# A nanobody against an ArsR-type helix-turn-helix protein

Our target was a bacterial protein containing an ArsR-type helix-turn-helix domain, a fold common among transcriptional regulators.

Target sequence: MNYENYGQMLKAMADPNRLKIIDLLSCGSLCACDILDHFDFTQPTLSHHMKVLQAAGIISARKEGKWQHYTLRPEFIDLFKRDTDTLLNASEHCVCDDGPLQENDSRKGVLTNEKD

Starting nanobody: EVQLLESGGGEVQPGGSLRLSCAASGFTLSVYLTSWYRQAPGKQREWVSTILRLGFPLYAESVKGRFTISRDNAKNTLYLQMSSLRAEDTAVYYCARLGPQKSGYRYADGIDVWGQGTLVTVKP

Predicted complex (target, then binder):
Amino acid sequence: MNYENYGQMLKAMADPNRLKIIDLLSCGSLCACDILDHFDFTQPTLSHHMKVLQAAGIISARKEGKWQHYTLRPEFIDLFKRDTDTLLNASEHCVCDDGPLQENDSRKGVLTNEKD
Amino acid sequence: EVQLLESGGGEVQPGGSLRLSCAASGFTLSVYLTSWYRQAPGKQREWVSTILRLGFPLYAESVKGRFTISRDNAKNTLYLQMSSLRAEDTAVYYCARLGPQKSGYRYADGIDVWGQGTLVTVKP
Repeated sequence: MNYENYGQMLKAMADPNRLKIIDLLSCGSLCACDILDHFDFTQPTLSHHMKVLQAAGIISARKEGKWQHYTLRPEFIDLFKRDTDTLLNASEHCVCDDGPLQENDSRKGVLTNEKD
Repeated sequence: EVQLLESGGGEVQPGGSLRLSCAASGFTLSVYLTSWYRQAPGKQREWVSTILRLGFPLYAESVKGRFTISRDNAKNTLYLQMSSLRAEDTAVYYCARLGPQKSGYRYADGIDVWGQGTLVTVKP
């Protein structure tokens, strides 16, 4: 995951209605009709939101009968959690951990792998 | 152990109000989808309301505008504020936790924990 892909996910999530849709889909796959029942916007507006989420790799869609069914992509869930945790939390591989250490320093110089 | 304990049921007159409470133990409410269901005498248990993890409330059409679901994360407690009560609201009300199954937010077969229920009676 790079900053560009992570940023596209954040941009797609930066809308209260899209966050509500993501939260709703966390309980499983839903059709467009089920989602619309809980919003006061129209089907074209829902379709726009779903296109934004799909283009960012957050959801997948499948047609079943005449209705689109939407699911959170497991790949998005795993990558977004991992990258958010890495961005926001200190780790054993933080550059600050290579600072001055005591004489029982066994990690000096081995923590230069900074790929994400 | 995971438990849900409802309280606040009772008798009210038509047009009256009640607030139901559901104390959760053994898990954090905000990590799950949690719901209210109800079962009238001789009827199947029906979905009433669900609150999503970030607080988005969902309601059955029959209760929209009259019932309000809410959650107090500090008390780990789910609430149902019921107003403008009608005779058809008479039922045993159940607190429920949706499990990780892909049944959606309003189907009882996705529920992995039920409370014991609290009776609400709206007098005719």

With residues numbered sequentially along each chain, the target's site comprised Lys20, Asp23, Leu24, Ser26, Cys27, Asp34, Asp37 and His38 in helices, and Gly28, Leu30 and Phe39 in loops. It thus mixed charged groups with nonpolar surface.

No affinity was measured: every structure and binding outcome here was a prediction. Each round mutated the current lead, meaning the best design so far, and was judged against it.

## CDR2 around the target's Asp23

Round 1 put Arg53Asp and Ser103Leu into the starting nanobody, and the variant was predicted to bind far worse. Arg53, in CDR2, had made a salt bridge and a backbone hydrogen bond with the target's Asp23, plus a hydrogen bond to Ser26. Ser103, in CDR3, had only grazed the target's Cys27. No reliable pose emerged, but placing one carboxylate against another was a plausible cause.

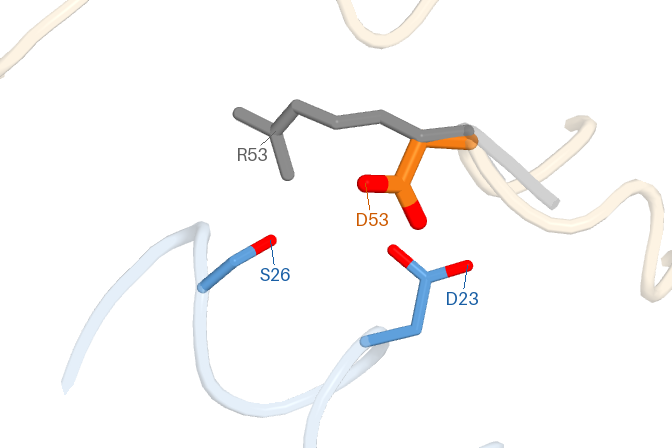
Arg53Asp laid onto the earlier pose near target Asp23 and Ser26, with the old side chain gray, the new one orange and target residues blue. The close-ups each come from a single predicted structure, whose polar contacts are dashed; some don't hold up in repeat predictions, and the text doesn't count them.

With Leu54Ile and Ser103Thr in round 2, the modelled interaction got weaker. Leu54 had bonded to the target's Asp23 through its backbone, which isoleucine could also offer. Branching close to the backbone may have disturbed the loop, though the variant's placement was too uncertain to tell.

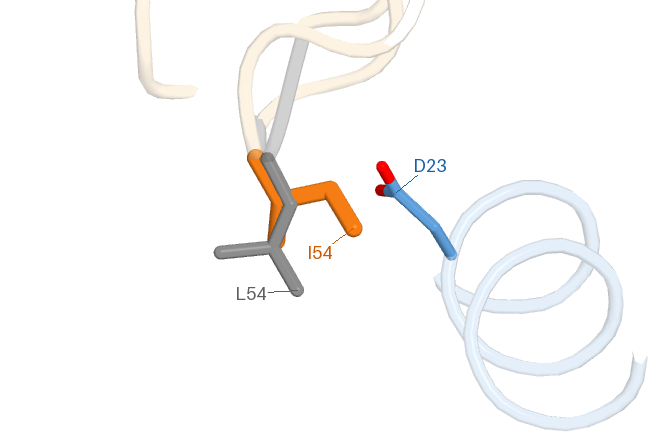
Leu54Ile beside the target's Asp23.

Round 3 combined Leu52Trp, Arg53Ser and Lys102Val, which were expected to hurt badly. Leu52 had rested against the target's Asp23 and Leu24, while Lys102 had hardly reached Cys27 and Gly28. There was no trustworthy pose, but tryptophan might have crowded that spot, and serine lacked arginine's reach.

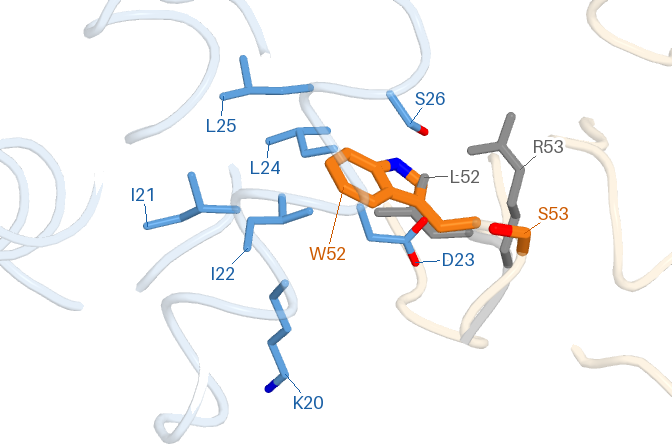
Leu52Trp and Arg53Ser laid onto the earlier pose, with target residues Lys20 through Ser26.

## Target Cys27 and its neighbours

Round 4 brought Leu33Phe and Lys102Met, and the nanobody was predicted to bind more tightly. In CDR1, Leu33 had lain against the target's Cys27, and the larger phenylalanine covered Asp23 as well. In CDR3, methionine settled onto the cysteine that lysine had only brushed. Nonpolar side chains suit a cysteine's sulfur, so fuller packing probably helped, although neither mutation was tested alone. This became the current lead.

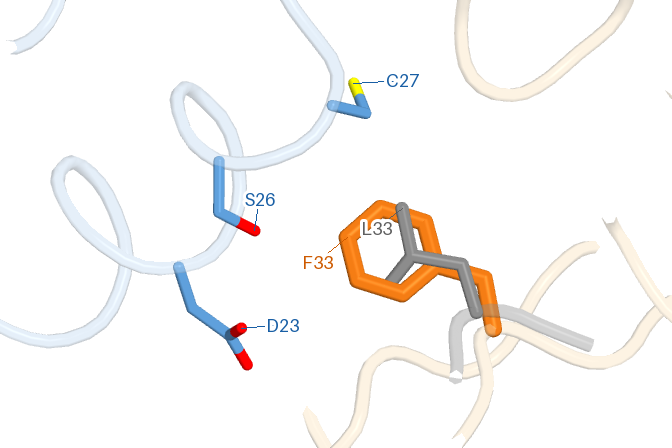
Leu33Phe with the target's Asp23, Ser26 and Cys27.

Arg53Thr and Leu58Thr, in round 5, made the modelled interaction much weaker. Arg53 had bonded to the target's Asp23 and Ser26, and Leu58, also in CDR2, had leaned on the target's Leu24 and His38. The variant could not be placed reliably; threonine was probably too short for either job.

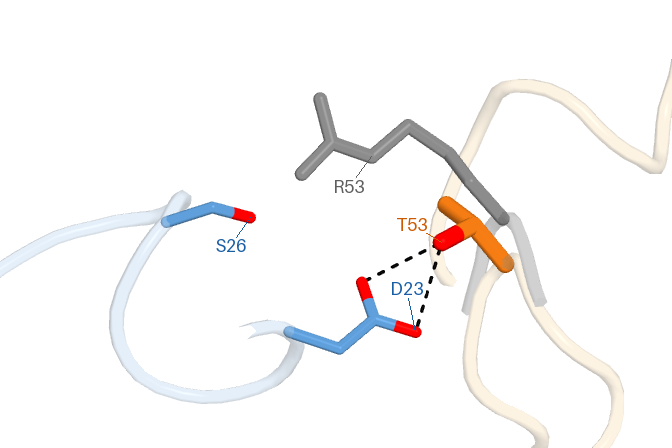
Arg53Thr near the target's Asp23 and Ser26.

In round 6, Met102Leu and Tyr105Gln gave a design predicted to bind more weakly. Tyr105, in CDR3, had spread over the target's Leu24, Cys27, Leu30 and His38 and hydrogen-bonded to that histidine, while Met102 had lain on Cys27. Neither replacement held a lasting contact. Glutamine could form hydrogen bonds in principle, but had no ring to cover this largely nonpolar patch.

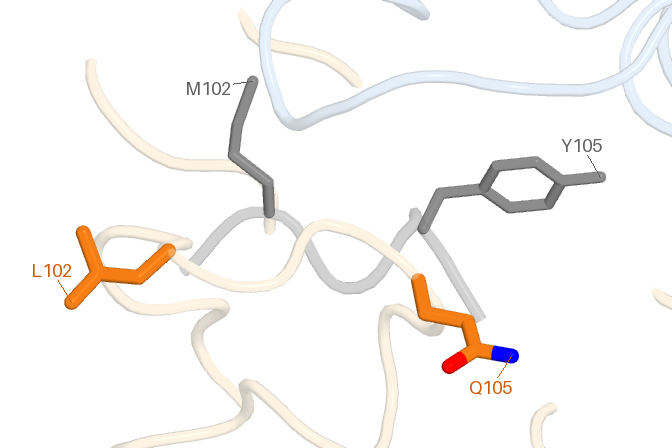
Tyr105Gln and Met102Leu, with the old binder laid onto the new pose.

Phe33Ser, Leu54Arg and Phe56Ile followed in round 7 and were expected to hurt greatly. They removed the Phe33 ring from the target's Asp23 and Cys27, and the Phe56 ring of CDR2 from the target's Lys20, His38 and Phe39. They also put a charge on the binder's position 54. Lost packing was a likely factor, though no dependable pose was available to check.

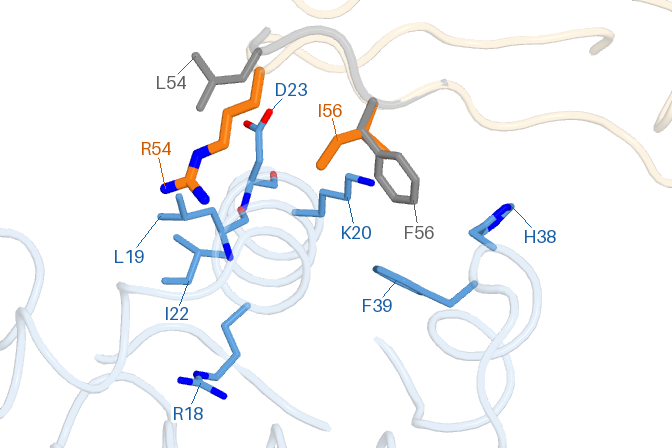
Phe56Ile and Leu54Arg laid onto the earlier pose, near target residues including Lys20, Asp23, His38 and Phe39.

Round 8, with Leu54Val and Arg106Lys, was predicted to bind far worse. Arg106, in CDR3, had formed a salt bridge with the target's Asp34 at the start, but only skimmed it in the current lead. Valine, like isoleucine, branched next to the backbone that bonded to the target's Asp23. The new pose was uncertain, and the old contacts did not explain so large a loss.

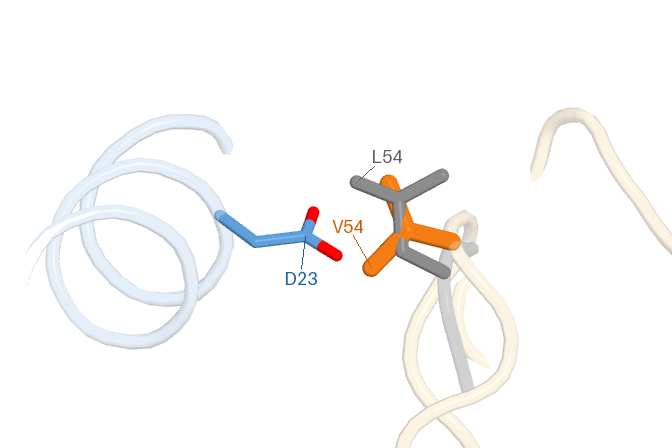
Leu54Val beside the target's Asp23.

## The surface from target Asp23 to His38

The modelled interaction weakened with Leu58Gln and Tyr105Trp in round 9. Both original residues had touched the target's Leu24 and His38, and the variant found no convincing placement. Glutamine brought polarity to a packing position, while tryptophan was bulkier than tyrosine and lacked its hydroxyl; either could have mattered.

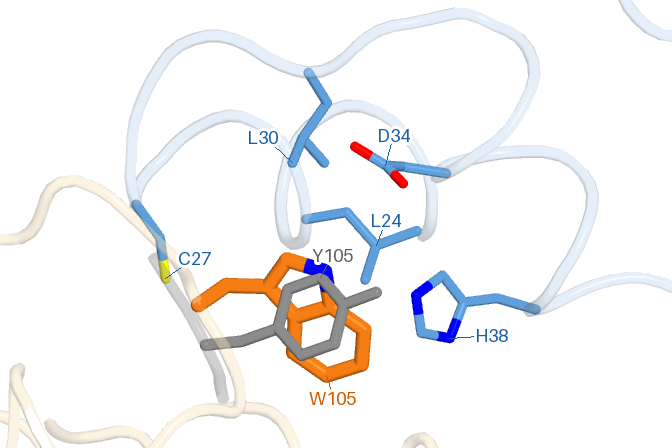
Tyr105Trp among the target's Leu24, Cys27, Leu30, Asp34 and His38.

Round 10 introduced Phe33His, Leu52Thr and Arg53Lys, and predicted binding was much worse. All three original residues had met the target's Asp23. Lysine preserved the positive charge, but that did not suffice with two packing residues made more polar. Without a reliable pose, their shares remained unclear.

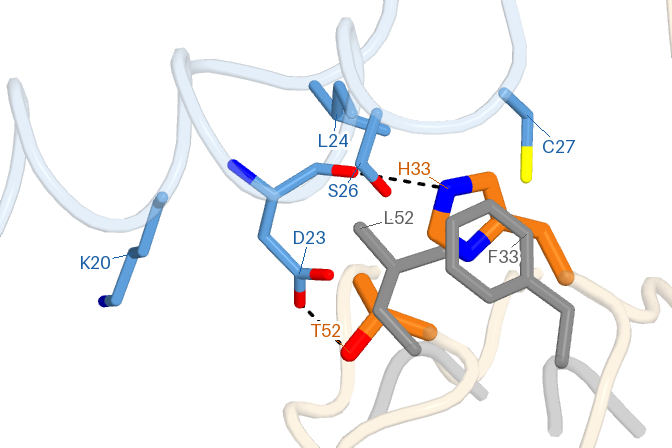
Phe33His and Leu52Thr with the target's Lys20, Asp23, Leu24, Ser26 and Cys27.

Phe56Trp and Leu58Ser, in round 11, were expected to hurt. Tryptophan kept phenylalanine's partners, and serine touched and hydrogen-bonded to the target's His38 but no longer reached Leu24. The pose shifted, so that the binder's Phe33 gained contact with that leucine while Tyr105 lost it. Also gone were the hydrogen bonds from Leu54 to the target's Asp23 and from framework Lys64 to the backbone of the target's Asp37. Losses elsewhere apparently outweighed the new bond.

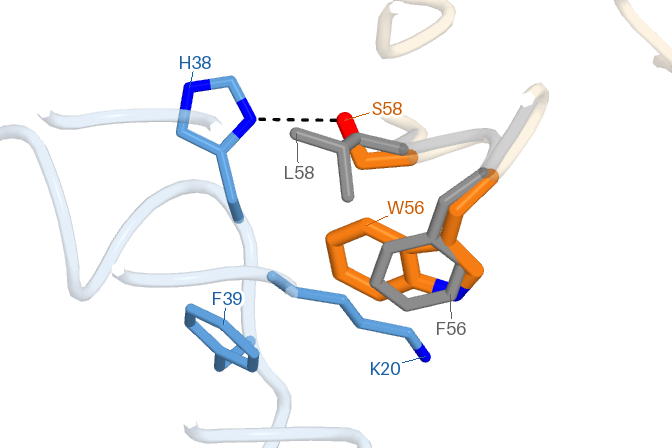
Phe56Trp and Leu58Ser near target Lys20, His38 and Phe39, with the old binder laid onto the new pose.

Round 12 paired Leu52Phe with Leu58Glu, and the result was predicted to bind more weakly. Phe52 added contact with the target's Lys20. Glu58 traded leucine's packing for a salt bridge and contact with that lysine, plus a hydrogen bond to the target's His38. But the pose moved again: although Phe33 reached the target's Leu24, Phe56 left His38 and Phe39, and the binder's Lys64 lost its bond. Attractive local contacts seemed to come at the expense of the overall fit.

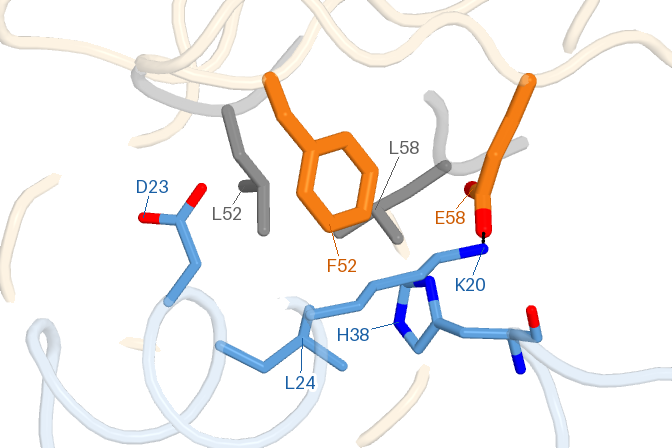
Leu52Phe and Leu58Glu with the target's Lys20, Asp23, Leu24 and His38.

With Arg53His and Tyr105Leu in round 13, the modelled interaction got stronger. His53 gave up the salt bridge but kept the backbone bond to the target's Asp23, lay against that residue, and hydrogen-bonded to it and Ser26. Leu105 retained only the target's Leu24 from tyrosine's broad footprint. The contacts pointed to histidine as the likelier contributor, though no variant isolated it. Both mutations passed into the current lead.

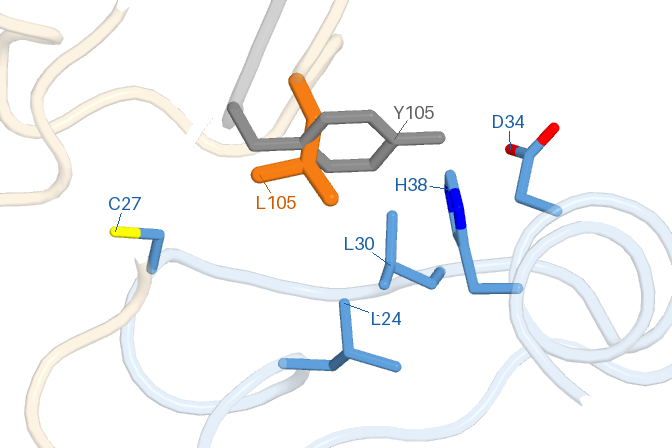
Tyr105Leu among the target's Leu24, Cys27, Leu30, Asp34 and His38.

Round 14 tried Leu54Ile, Phe56Lys and Leu58Lys, a set predicted to bind far worse. In the current lead, Phe56 had contacted the target's Lys20 and Phe39, and Leu58 its His38. No credible pose resulted. The new lysines may have sacrificed packing and repelled the target's Lys20, while isoleucine again put a branch beside the bonded backbone at position 54.

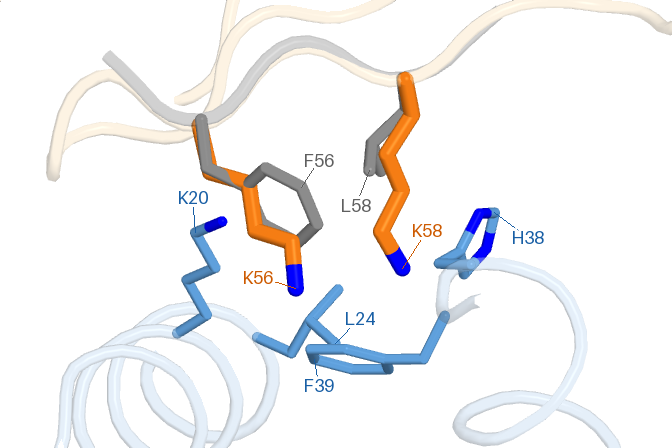
Phe56Lys and Leu58Lys laid onto the earlier pose, with target Lys20, Leu24, His38 and Phe39.

Leu52Asp, Leu58Asn and Met102Tyr made up round 15 and were expected to hurt severely. The two leucines had covered the target's Asp23, Leu24 and His38, whereas Met102 now only skimmed Cys27 and Gly28. The variant's position was unresolved, but polar replacements probably packed poorly, and Asp52 would have faced a like charge.

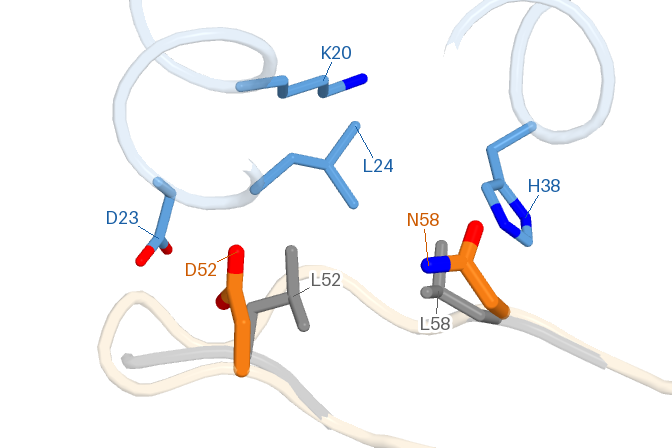
Leu52Asp and Leu58Asn laid onto the earlier pose, with target Lys20, Asp23, Leu24 and His38.

## CDR3 and CDR2 across the site

Round 16 combined Gln101Gly, Leu105Tyr and Arg106Lys, and the design was predicted to bind far more tightly. Tyrosine regained the target's Cys27, Leu30 and His38 alongside Leu24, including the hydrogen bond to the histidine. Gly101 grazed the target's Cys27, where glutamine had made no stable contact. Lys106 merely brushed the target's Asp34, giving up the salt bridge that arginine had by then formed with Asp37.

The binder's unchanged Gly104 also gained a backbone-to-backbone hydrogen bond with the target's Cys27. Perhaps glycine's flexibility at 101 let the loop settle closer, but the credit belonged to the three mutations together. All were carried into the current lead.

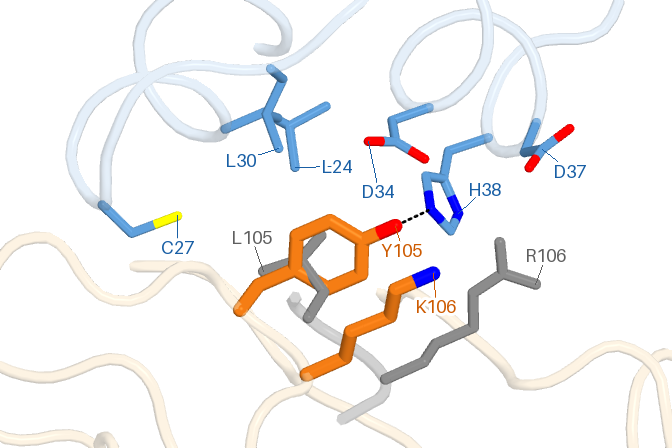
Leu105Tyr and Arg106Lys with the target's Leu24, Cys27, Leu30, Asp34, Asp37 and His38.

After Leu52Thr and Phe56Ile in round 17, the modelled interaction was much weaker. Leu52 had sat on the target's Asp23 and Leu24, and Phe56 on its Lys20, His38 and Phe39. Although no firm pose was obtained, the smaller, branched replacements plausibly left both surfaces underfilled.

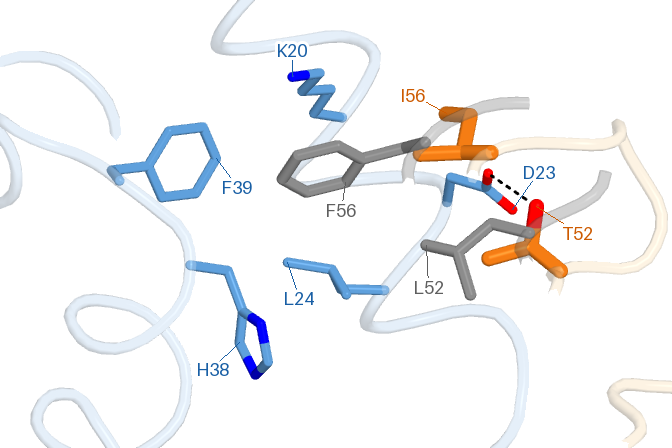
Phe56Ile and Leu52Thr with the target's Lys20, Asp23, Leu24, His38 and Phe39.

Round 18's mutations, Leu54Asp and Phe56Arg, were expected to hurt a great deal. Leu54 had bonded to the target's Asp23 and Phe56 had lain against its Lys20, so each replacement brought a charge near one of the same sign. Repulsion remained an inference, since the variant could not be positioned with confidence.

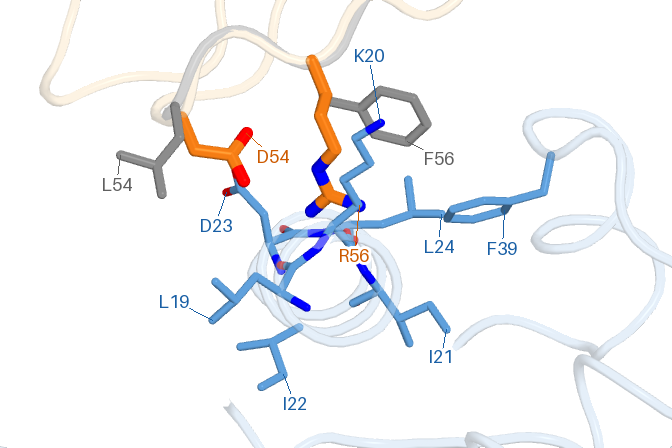
Phe56Arg and Leu54Asp laid onto the earlier pose, near target residues including Lys20, Asp23, Leu24 and Phe39.

In round 19, His53Lys, Met102Ile and Tyr105Leu produced a nanobody predicted to bind far more weakly. Lys53 kept the backbone bond and packing at the target's Asp23 and bonded to Ser26, but lost histidine's other hydrogen bond to the aspartate. Ile102 only skimmed the target's Cys27, Gly28 and Ser29, where methionine had packed on the first two, and Leu105 held only Cys27.

Elsewhere, Phe33 gained the target's Leu24, but Phe56 lost His38, and the binder's Lys64 and Gly104 lost their hydrogen bonds. Leucine at 105 had been part of an improvement in round 13, so the damage probably depended on the combination and its context.

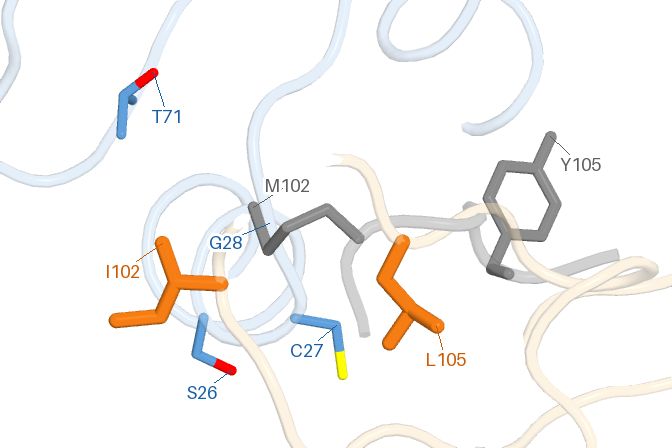
Tyr105Leu and Met102Ile near target Ser26, Cys27, Gly28 and Thr71, with the old binder laid onto the new pose.

## The interface as a whole

The best design was that of round 16, predicted to bind far better than the start and modelled with a confident interface. It carried Leu33Phe, Arg53His, Gln101Gly, Lys102Met and Arg106Lys, with position 105 back at its original tyrosine.

Final nanobody: EVQLLESGGGEVQPGGSLRLSCAASGFTLSVYFTSWYRQAPGKQREWVSTILHLGFPLYAESVKGRFTISRDNAKNTLYLQMSSLRAEDTAVYYCARLGPGMSGYKYADGIDVWGQGTLVTVKP

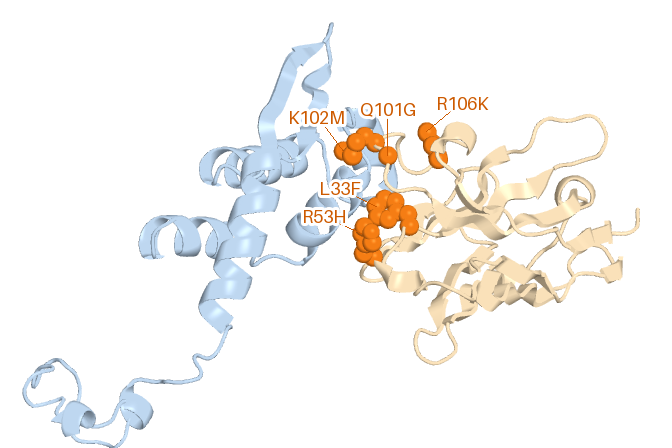
The final complex, with the target pale blue, the binder pale orange and side chains that differ from the start as orange spheres.

So what did this target want from a binder? Around its Asp23, the predictions favored backbone hydrogen bonds from the binder's His53 and Leu54, with the histidine also packing and bonding through its side chain. A salt bridge there was not required. Across the target's Lys20, Leu24, His38 and Phe39, they favored a nonpolar CDR2 face, with leucines at 52 and 58 and a phenylalanine ring at 56. Framework Lys64 added a bond to the backbone of the target's Asp37.

Around the target's Cys27, the favored arrangement was an aromatic ring at binder position 33, methionine at 102 and tyrosine at 105, whose ring spanned the patch from the target's Leu24 to His38. Glycine at 101 and lysine at 106 accompanied a CDR3 shape in which Gly104 bonded to the target's backbone.

The predictions disfavored combinations that put acids near the target's Asp23, positive charges near its Lys20, isoleucine or valine at binder position 54, or small or polar residues in place of the CDR2 packing side chains. Since mutations always came in groups, these were patterns rather than single-residue proofs. Even a new salt bridge or hydrogen bond went with weaker predicted binding when the pose shifted and existing contacts were lost.